# Reading a minibinder's interface with a bacterial acyl dehydratase

Our starting design is a helical minibinder of 81 residues, modelled against a bacterial acyl dehydratase.

Target: MPGVWFDDHEVGHVFEFGHATMTKEEIIEFAQKYDPQPFHVDEEAAASGMYGGIIASGWHTVSVCMRMIVENMMGAESGSLGSPGLSEVSWPKPVRPDDTLRIRAEILEKIPSKSKPDRGFWRVRFAAINQHDEEVAIMVPMQYFMRRPTHQG

Starting binder: SFPEYTPDEALPEIRRIIARLDELDDEDPEAIRLLTRLLDMSRWFMGRGSAELFEELASYYARRGIESQALQAAEAARAAQ

Backbone model:
Amino acid sequence: MPGVWFDDHEVGHVFEFGHATMTKEEIIEFAQKYDPQPFHVDEEAAASGMYGGIIASGWHTVSVCMRMIVENMMGAESGSLGSPGLSEVSWPKPVRPDDTLRIRAEILEKIPSKSKPDRGFWRVRFAAINQHDEEVAIMVPMQYFMRRPTHQG
Amino acid sequence: SFPEYTPDEALPEIRRIIARLDELDDEDPEAIRLLTRLLDMSRWFMGRGSAELFEELASYYARRGIESQALQAAEAARAAQ
Repeated sequence: MPGVWFDDHEVGHVFEFGHATMTKEEIIEFAQKYDPQPFHVDEEAAASGMYGGIIASGWHTVSVCMRMIVENMMGAESGSLGSPGLSEVSWPKPVRPDDTLRIRAEILEKIPSKSKPDRGFWRVRFAAINQHDEEVAIMVPMQYFMRRPTHQG
Repeated sequence: SFPEYTPDEALPEIRRIIARLDELDDEDPEAIRLLTRLLDMSRWFMGRGSAELFEELASYYARRGIESQALQAAEAARAAQ
């Protein structure tokens, strides 16, 4: 799928894309490095705790989502200029070993730049969705995009 | 969410936000934060806001080029009358 530019889609447009498997080995590896809480790295501690087993770090889930988003919307042929931040990051349900994730994205707002007419922001709601059609992560950035260059007549 | 605001209480805040947004460069982090807040207030008051509240929002979004929200606010203003 080609990357997107500011004017490619309208408010309310929905994208669905991506596929990633969250293996136990990858969950433990990421968490040992970046988020070594017991329920992310220690199978015995996790099994006896509130989650009943290993769950992925929320930051691991977001990182995997970002890869899918880049691959499908923000590659080299896109207008993407990055993001100054997110108004929401949340994890409504845990991600467990061997869960498969996909992305559902909805354009919430389109905000043209007033000072730079060749660009603007999309406010986008990204949801990571598991194999049971449950939302496991929600990310809502203000995402900056160039407009496609116009032809001069 | 804005459960502590009535529409009458929200209108001065909306006017203050718009006035400040008019002063700021749109890439300023404060402008991004304030615009996000304004858009969130628009959604919160949908179906419960006053005509005056939505007239202010519609006017701002229209001159700012935020067309989808301008149309929604204009319709909300008419529905509230």

The binder sits along the target strand carrying L108, E109 and I111. Its second helix lies across this surface, while the loop after its first helix meets the target's S113 to K116 loop. The stretch from binder R64 to Q69 also touches the strand and nearby V11.

All structures and changes in binding here are computed, not measured. Each design is compared with its parent, the best design so far.

## The strand and its neighbours

Where does L to A at position 35 leave the binder relative to its parent?

Prediction: Far behind. Binder L35, on helix 2, rests against target I111, and with alanine there is no reliable model of the complex. The small methyl group probably leaves a hydrophobic contact unfilled.

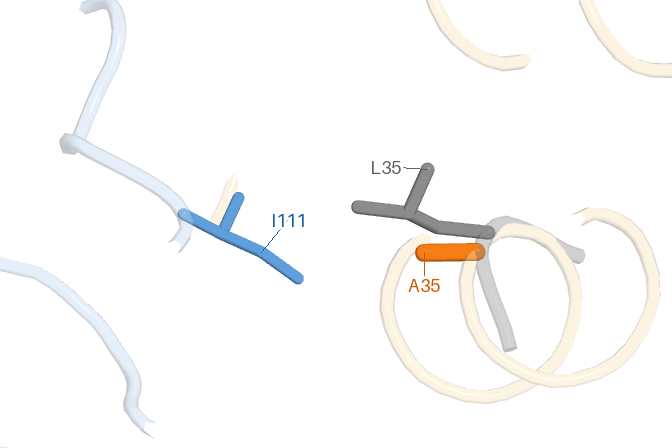
L to A at position 35 beside target I111, with the old side chain gray, the new one orange and target residues blue. Each close-up shows one of several predicted models, with close polar atoms joined by dashes; the text follows the consensus of the predictions, so the two can differ.

Do P to E at position 3 and Q to T at position 69 make the binder stickier?

Prediction: Yes, stickier. Position 3 has no lasting target contact either way. On helix 4, Q69 hydrogen bonds to the target's L108 backbone and lies against E109, whereas T69 only grazes E109. These contacts don't explain the gain, and neither mutation can claim it alone. Both carry forward.

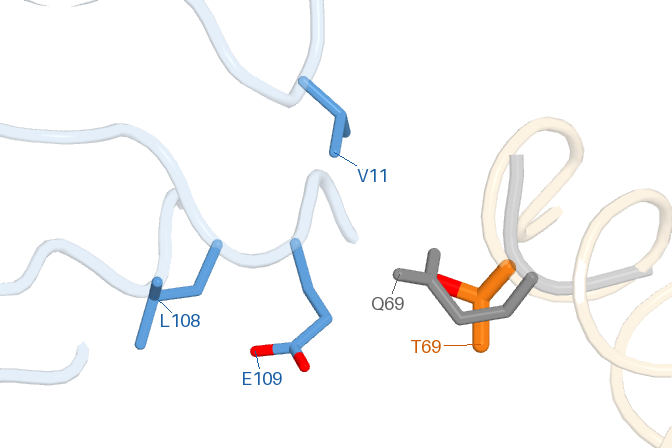
Q to T at position 69, with target V11, L108 and E109.

Is E to Q at position 27, with T to I at position 36, an improvement or a regression?

Prediction: A large regression. In the binder's loop, Q27 keeps the hydrogen bond to target Y144 but loses the salt bridge to K116. On helix 2, I36 presses against target S87 and M142, which threonine only brushes. Binder R43 also loses its hold on L108. The missing charge is a plausible cause, but the mutations are not separated.

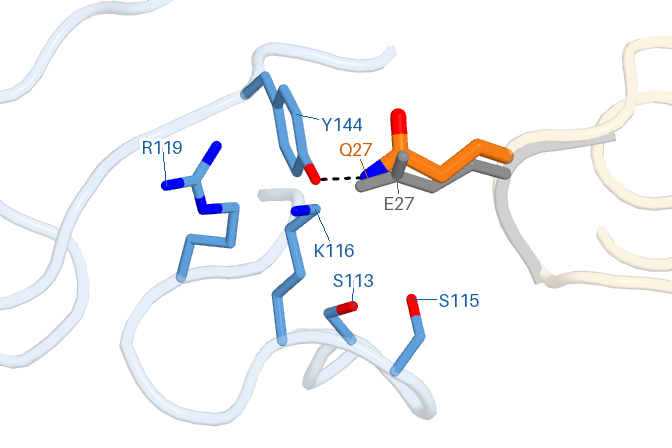
E to Q at position 27, near target K116 and Y144.

Is binding worse or better with R to D at position 43?

Prediction: Much worse. The parent's R43, on helix 2, forms a salt bridge with target E109, lies against L108 and hydrogen bonds to its backbone. Aspartate pairs with target R123 instead, but gives up those contacts and puts a negative charge beside E109, apparently a poor trade.

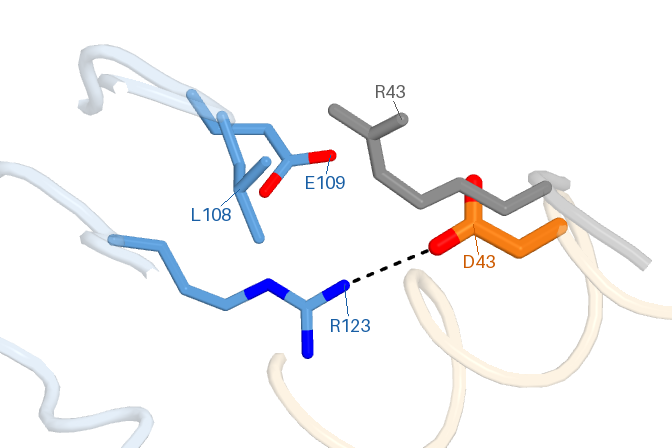
R to D at position 43, with target L108, E109 and R123.

How does the design with R to L at position 63 and I to K at position 66 compare with its parent?

Prediction: Far behind, with no dependable pose. R63, on helix 3, makes no regular target contact, while the loop residue I66 sits against target I111. Putting a charge on that hydrophobic patch is the likelier problem, though the other mutation may contribute.

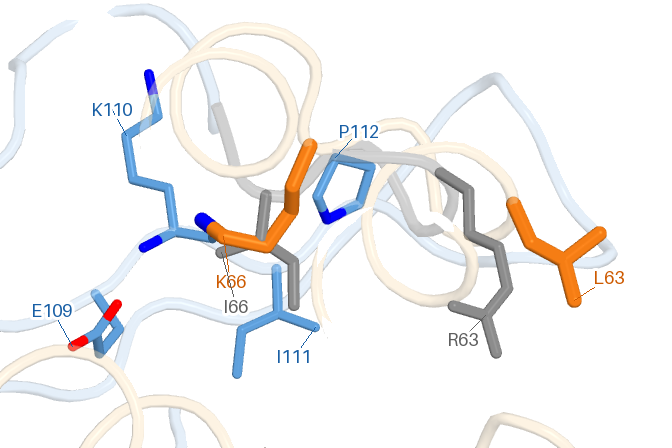
I to K at position 66 and R to L at position 63, with target E109 to P112.

Does R to K at position 43 make the binder stickier?

Prediction: No, less sticky. Lysine keeps the positive charge yet holds no stable contact with the target. Together with the aspartate result, this suggests that arginine's reach and branched hydrogen bonding group matter for engaging L108 and E109.

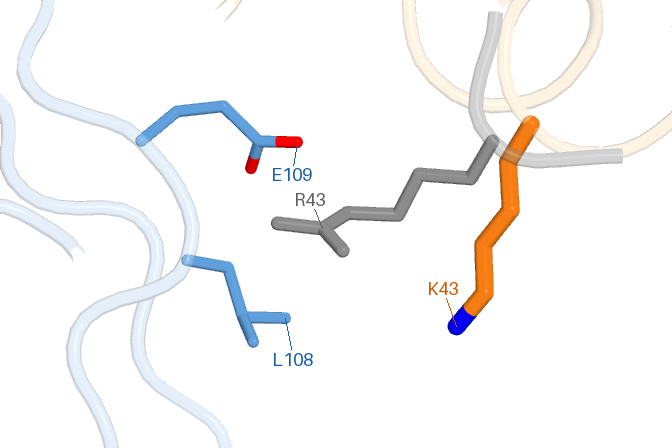
R to K at position 43, beside target L108 and E109.

Is L to R at position 39 a step forward or back?

Prediction: A big step back. The parent's L39, on helix 2, lies against target E109 and I111. Arginine leaves I111 for L108 and R123, bringing like charges together. Binder T36 gains a hydrogen bond to R123, but binder D40 loses its salt bridge there, and contacts with target S115 and K116 fall away. Repulsion may be unsettling the arrangement.

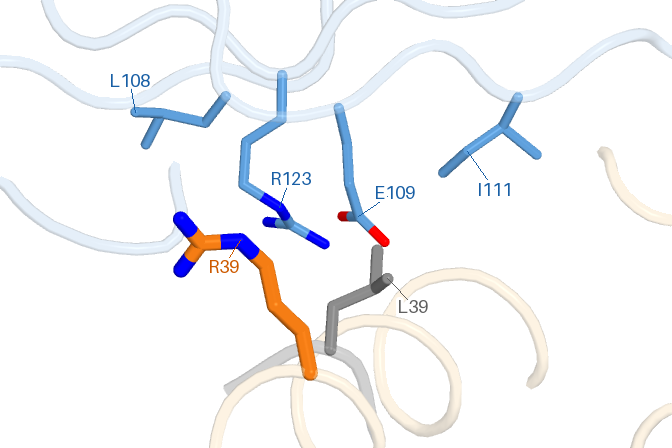
L to R at position 39, among target L108, E109, I111 and R123.

## Loop contacts

Is binding worse or better with E to D at position 27?

Prediction: Worse. Aspartate retains the salt bridge to target K116 but, being one carbon shorter, no longer touches or hydrogen bonds to Y144. Glutamine earlier kept Y144 and lost K116, so glutamate seems to supply both the length and the charge this spot needs.

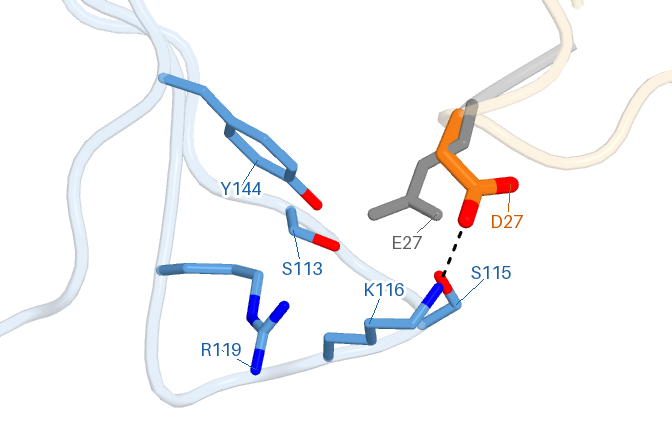
E to D at position 27, near target K116 and Y144.

Where do R to Q at position 64 and I to D at position 66 put the binder?

Prediction: Far behind the parent, and the complex cannot be placed with confidence. R64, on helix 3, normally hydrogen bonds to the target's P112 backbone and rests on K114. Shortening it could hurt, as could placing aspartate against I111, and this design cannot tell us which matters more.

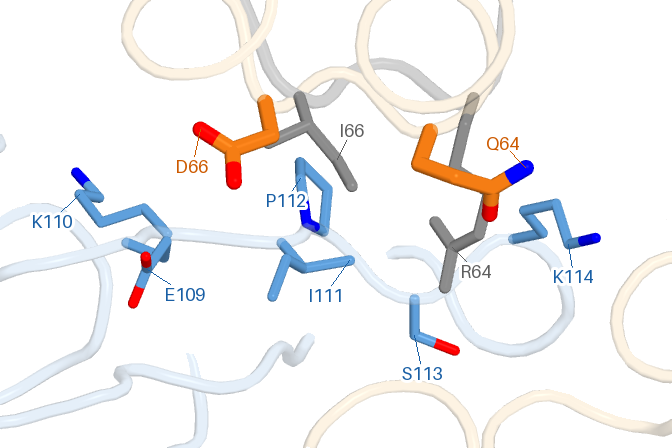
R to Q at position 64 and I to D at position 66, along target E109 to K114.

Does I to F at position 66 make the binder stickier?

Prediction: No, far less sticky. Phenylalanine still touches target I111 and adds P112, but binder R43 loses its hydrogen bond to the L108 backbone. Hydrophobicity alone seems insufficient here, and the larger ring may nudge the binder out of position.

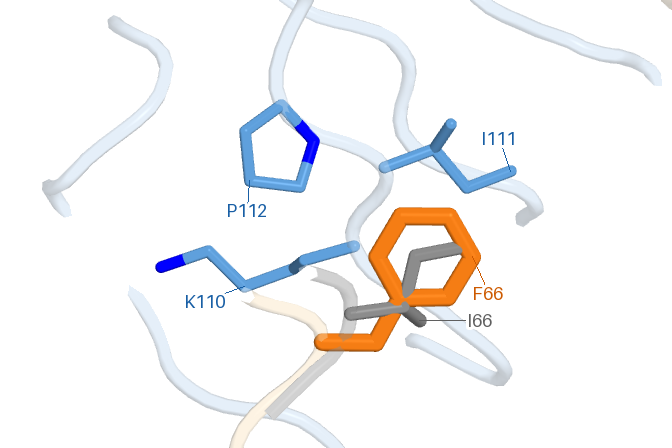
I to F at position 66, with target K110, I111 and P112.

Is S to M at position 68 an improvement or a regression?

Prediction: An improvement. This loop position trades serine's contact with target V11 for methionine's with E109. Binder E67 and T69 now meet V11, and E67 forms a backbone hydrogen bond with target K110. That snugger fit along the strand may outweigh losing the contact between I32 and target F121 and the hydrogen bond from R43 to L108. M68 joins the parent.

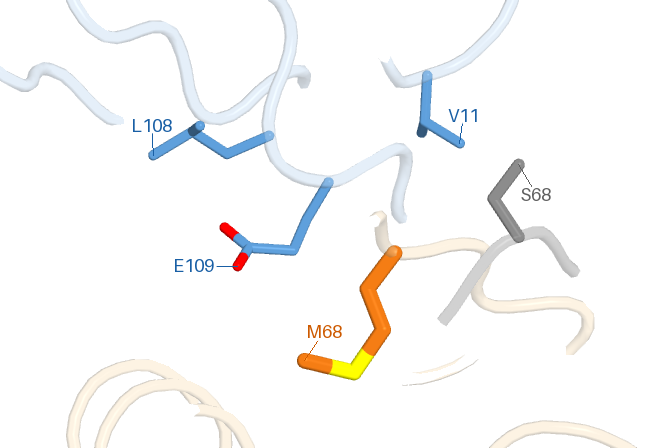
S to M at position 68, with the old binder laid onto the new pose near target V11, L108 and E109.

## Helix 2 and the flanking loops

Is binding worse or better with I to Y at position 32?

Prediction: Neither; about unchanged. On helix 2, I32 touches target P84. Tyrosine keeps that contact and reaches M142, while binder L39 picks up I111. There seems to be room for a ring but little reward, so the parent stays.

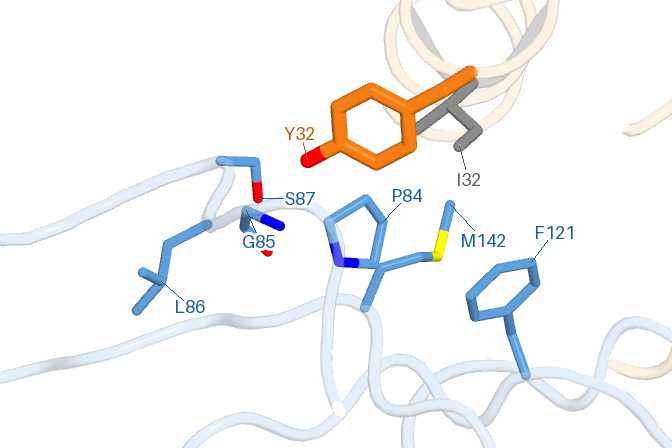
I to Y at position 32, near target P84, F121 and M142.

Where does the design with L to A at position 24 and L to M at position 39 stand?

Prediction: About level with the parent. Loop position 24 bonds to target K114 through its backbone, which alanine can do too. M39 keeps the contact with E109 and adds I111 and M142. Unlike arginine, it is uncharged, which may be why it is tolerated. Neither mutation is kept.

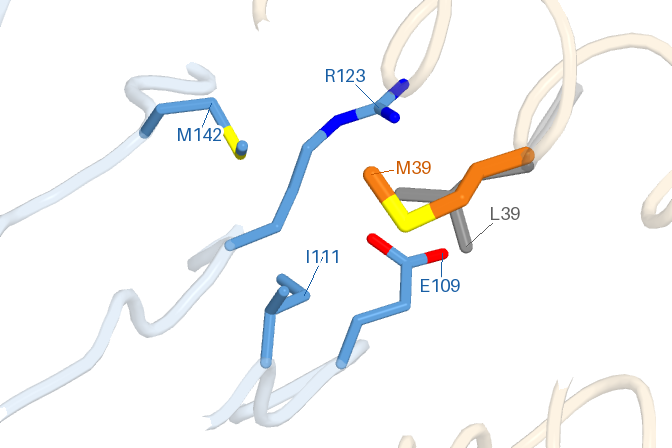
L to M at position 39, among target E109, I111, R123 and M142.

Does E to F at position 67 make the binder stickier?

Prediction: No, much less sticky. E67 sits near the like charge of target E10, but it also touches V11 and bonds to the K110 backbone. Phenylalanine makes no consistent contact. Binder M68 moves from E109 to V11, and T69 loses V11 and its backbone bond to L108. The loop appears to slip off its favourable alignment, despite contacts regained by I32 and R43.

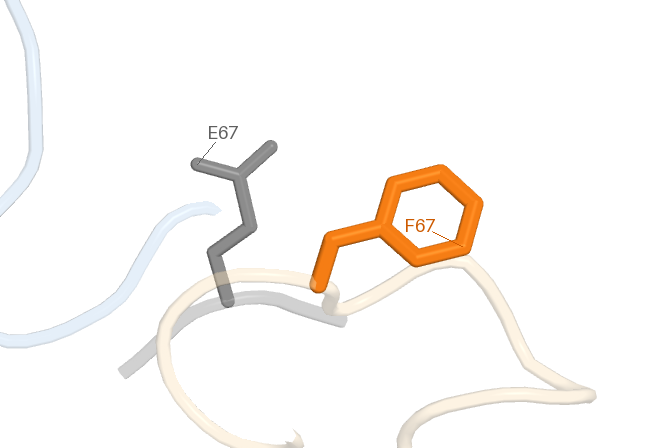
E to F at position 67, with the old binder laid onto the new pose and no target residue close enough to draw.

Is I to F at position 32 a gain or a loss?

Prediction: Neither; it performs on par. Phenylalanine keeps target P84 and adds G85 and M142. As with tyrosine, the extra contact brings no clear benefit, and isoleucine stays.

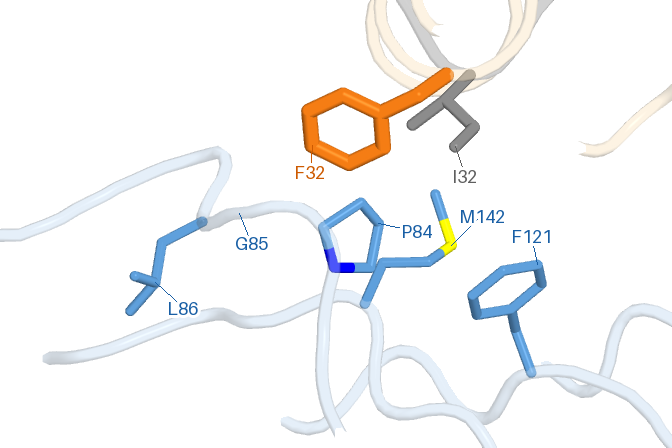
I to F at position 32, near target P84, G85 and M142.

Is binding worse or better with L to Y at position 21?

Prediction: Better. On helix 1, L21 reaches target K114 only through a backbone hydrogen bond. Tyrosine keeps it and also lies against the lysine, whose long carbon chain is a good partner for an aromatic ring. Binder I32, L35 and T69 gain contacts with F121, M142 and L108 respectively, which may help too. Y21 carries forward.

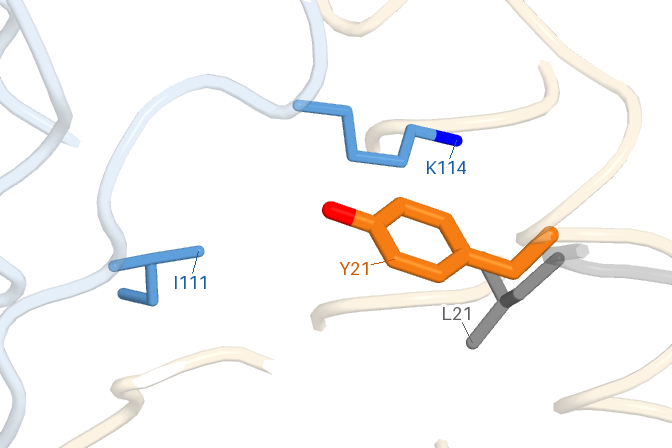
L to Y at position 21, with target I111 and K114.

Where do M to S at position 68 and T to Q at position 69 leave the binder?

Prediction: Far behind the parent. Both restore starting residues. S68 returns to target V11, and Q69 rests on E109, giving up threonine's contacts with V11 and L108, including the backbone hydrogen bond. Binder E67 also leaves V11, and L39 leaves R123. The result supports M68 and T69 as a pair, without apportioning the effect.

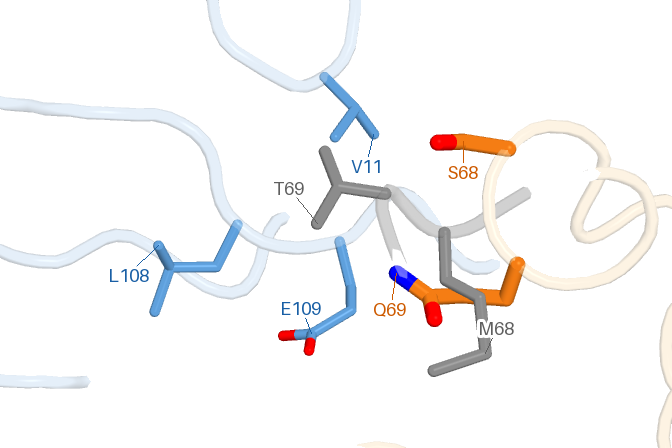
M to S at position 68 and T to Q at position 69, with the old binder laid onto the new pose near target V11, L108 and E109.

## The whole interface

The best design carries E3, Y21, M68 and T69. It is predicted to bind far better than the start, with a confidently modelled interface.

Final binder: SFEEYTPDEALPEIRRIIARYDELDDEDPEAIRLLTRLLDMSRWFMGRGSAELFEELASYYARRGIEMTALQAAEAARAAQ

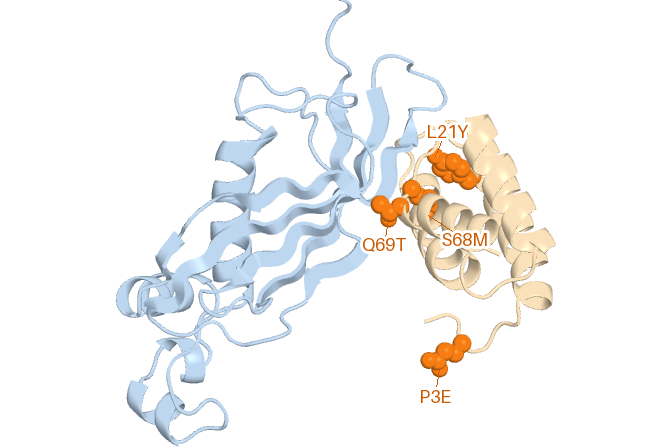
The final complex, with the target pale blue, the binder pale orange and side chains that differ from the start as orange spheres.

The predictions favor aliphatic side chains against target I111, namely leucine at binder position 35 and isoleucine at 66. They favor arginine at 43 for target E109, and glutamate at 27 to span K116 and Y144. Around target K114, they favor tyrosine at 21, alongside the retained D26 and R64. Along the strand, E67, M68 and T69 together support backbone hydrogen bonds to K110 and L108.

Position 32 accepts aromatic rings, and 39 appears to accept leucine or methionine. The changes to avoid, by these predictions, are shrinking 35, shortening 27, replacing R43, adding positive charge at 39 beside target R123, and putting phenylalanine at 66 or 67. Charge at 66 also looks risky, though it appears only alongside other mutations.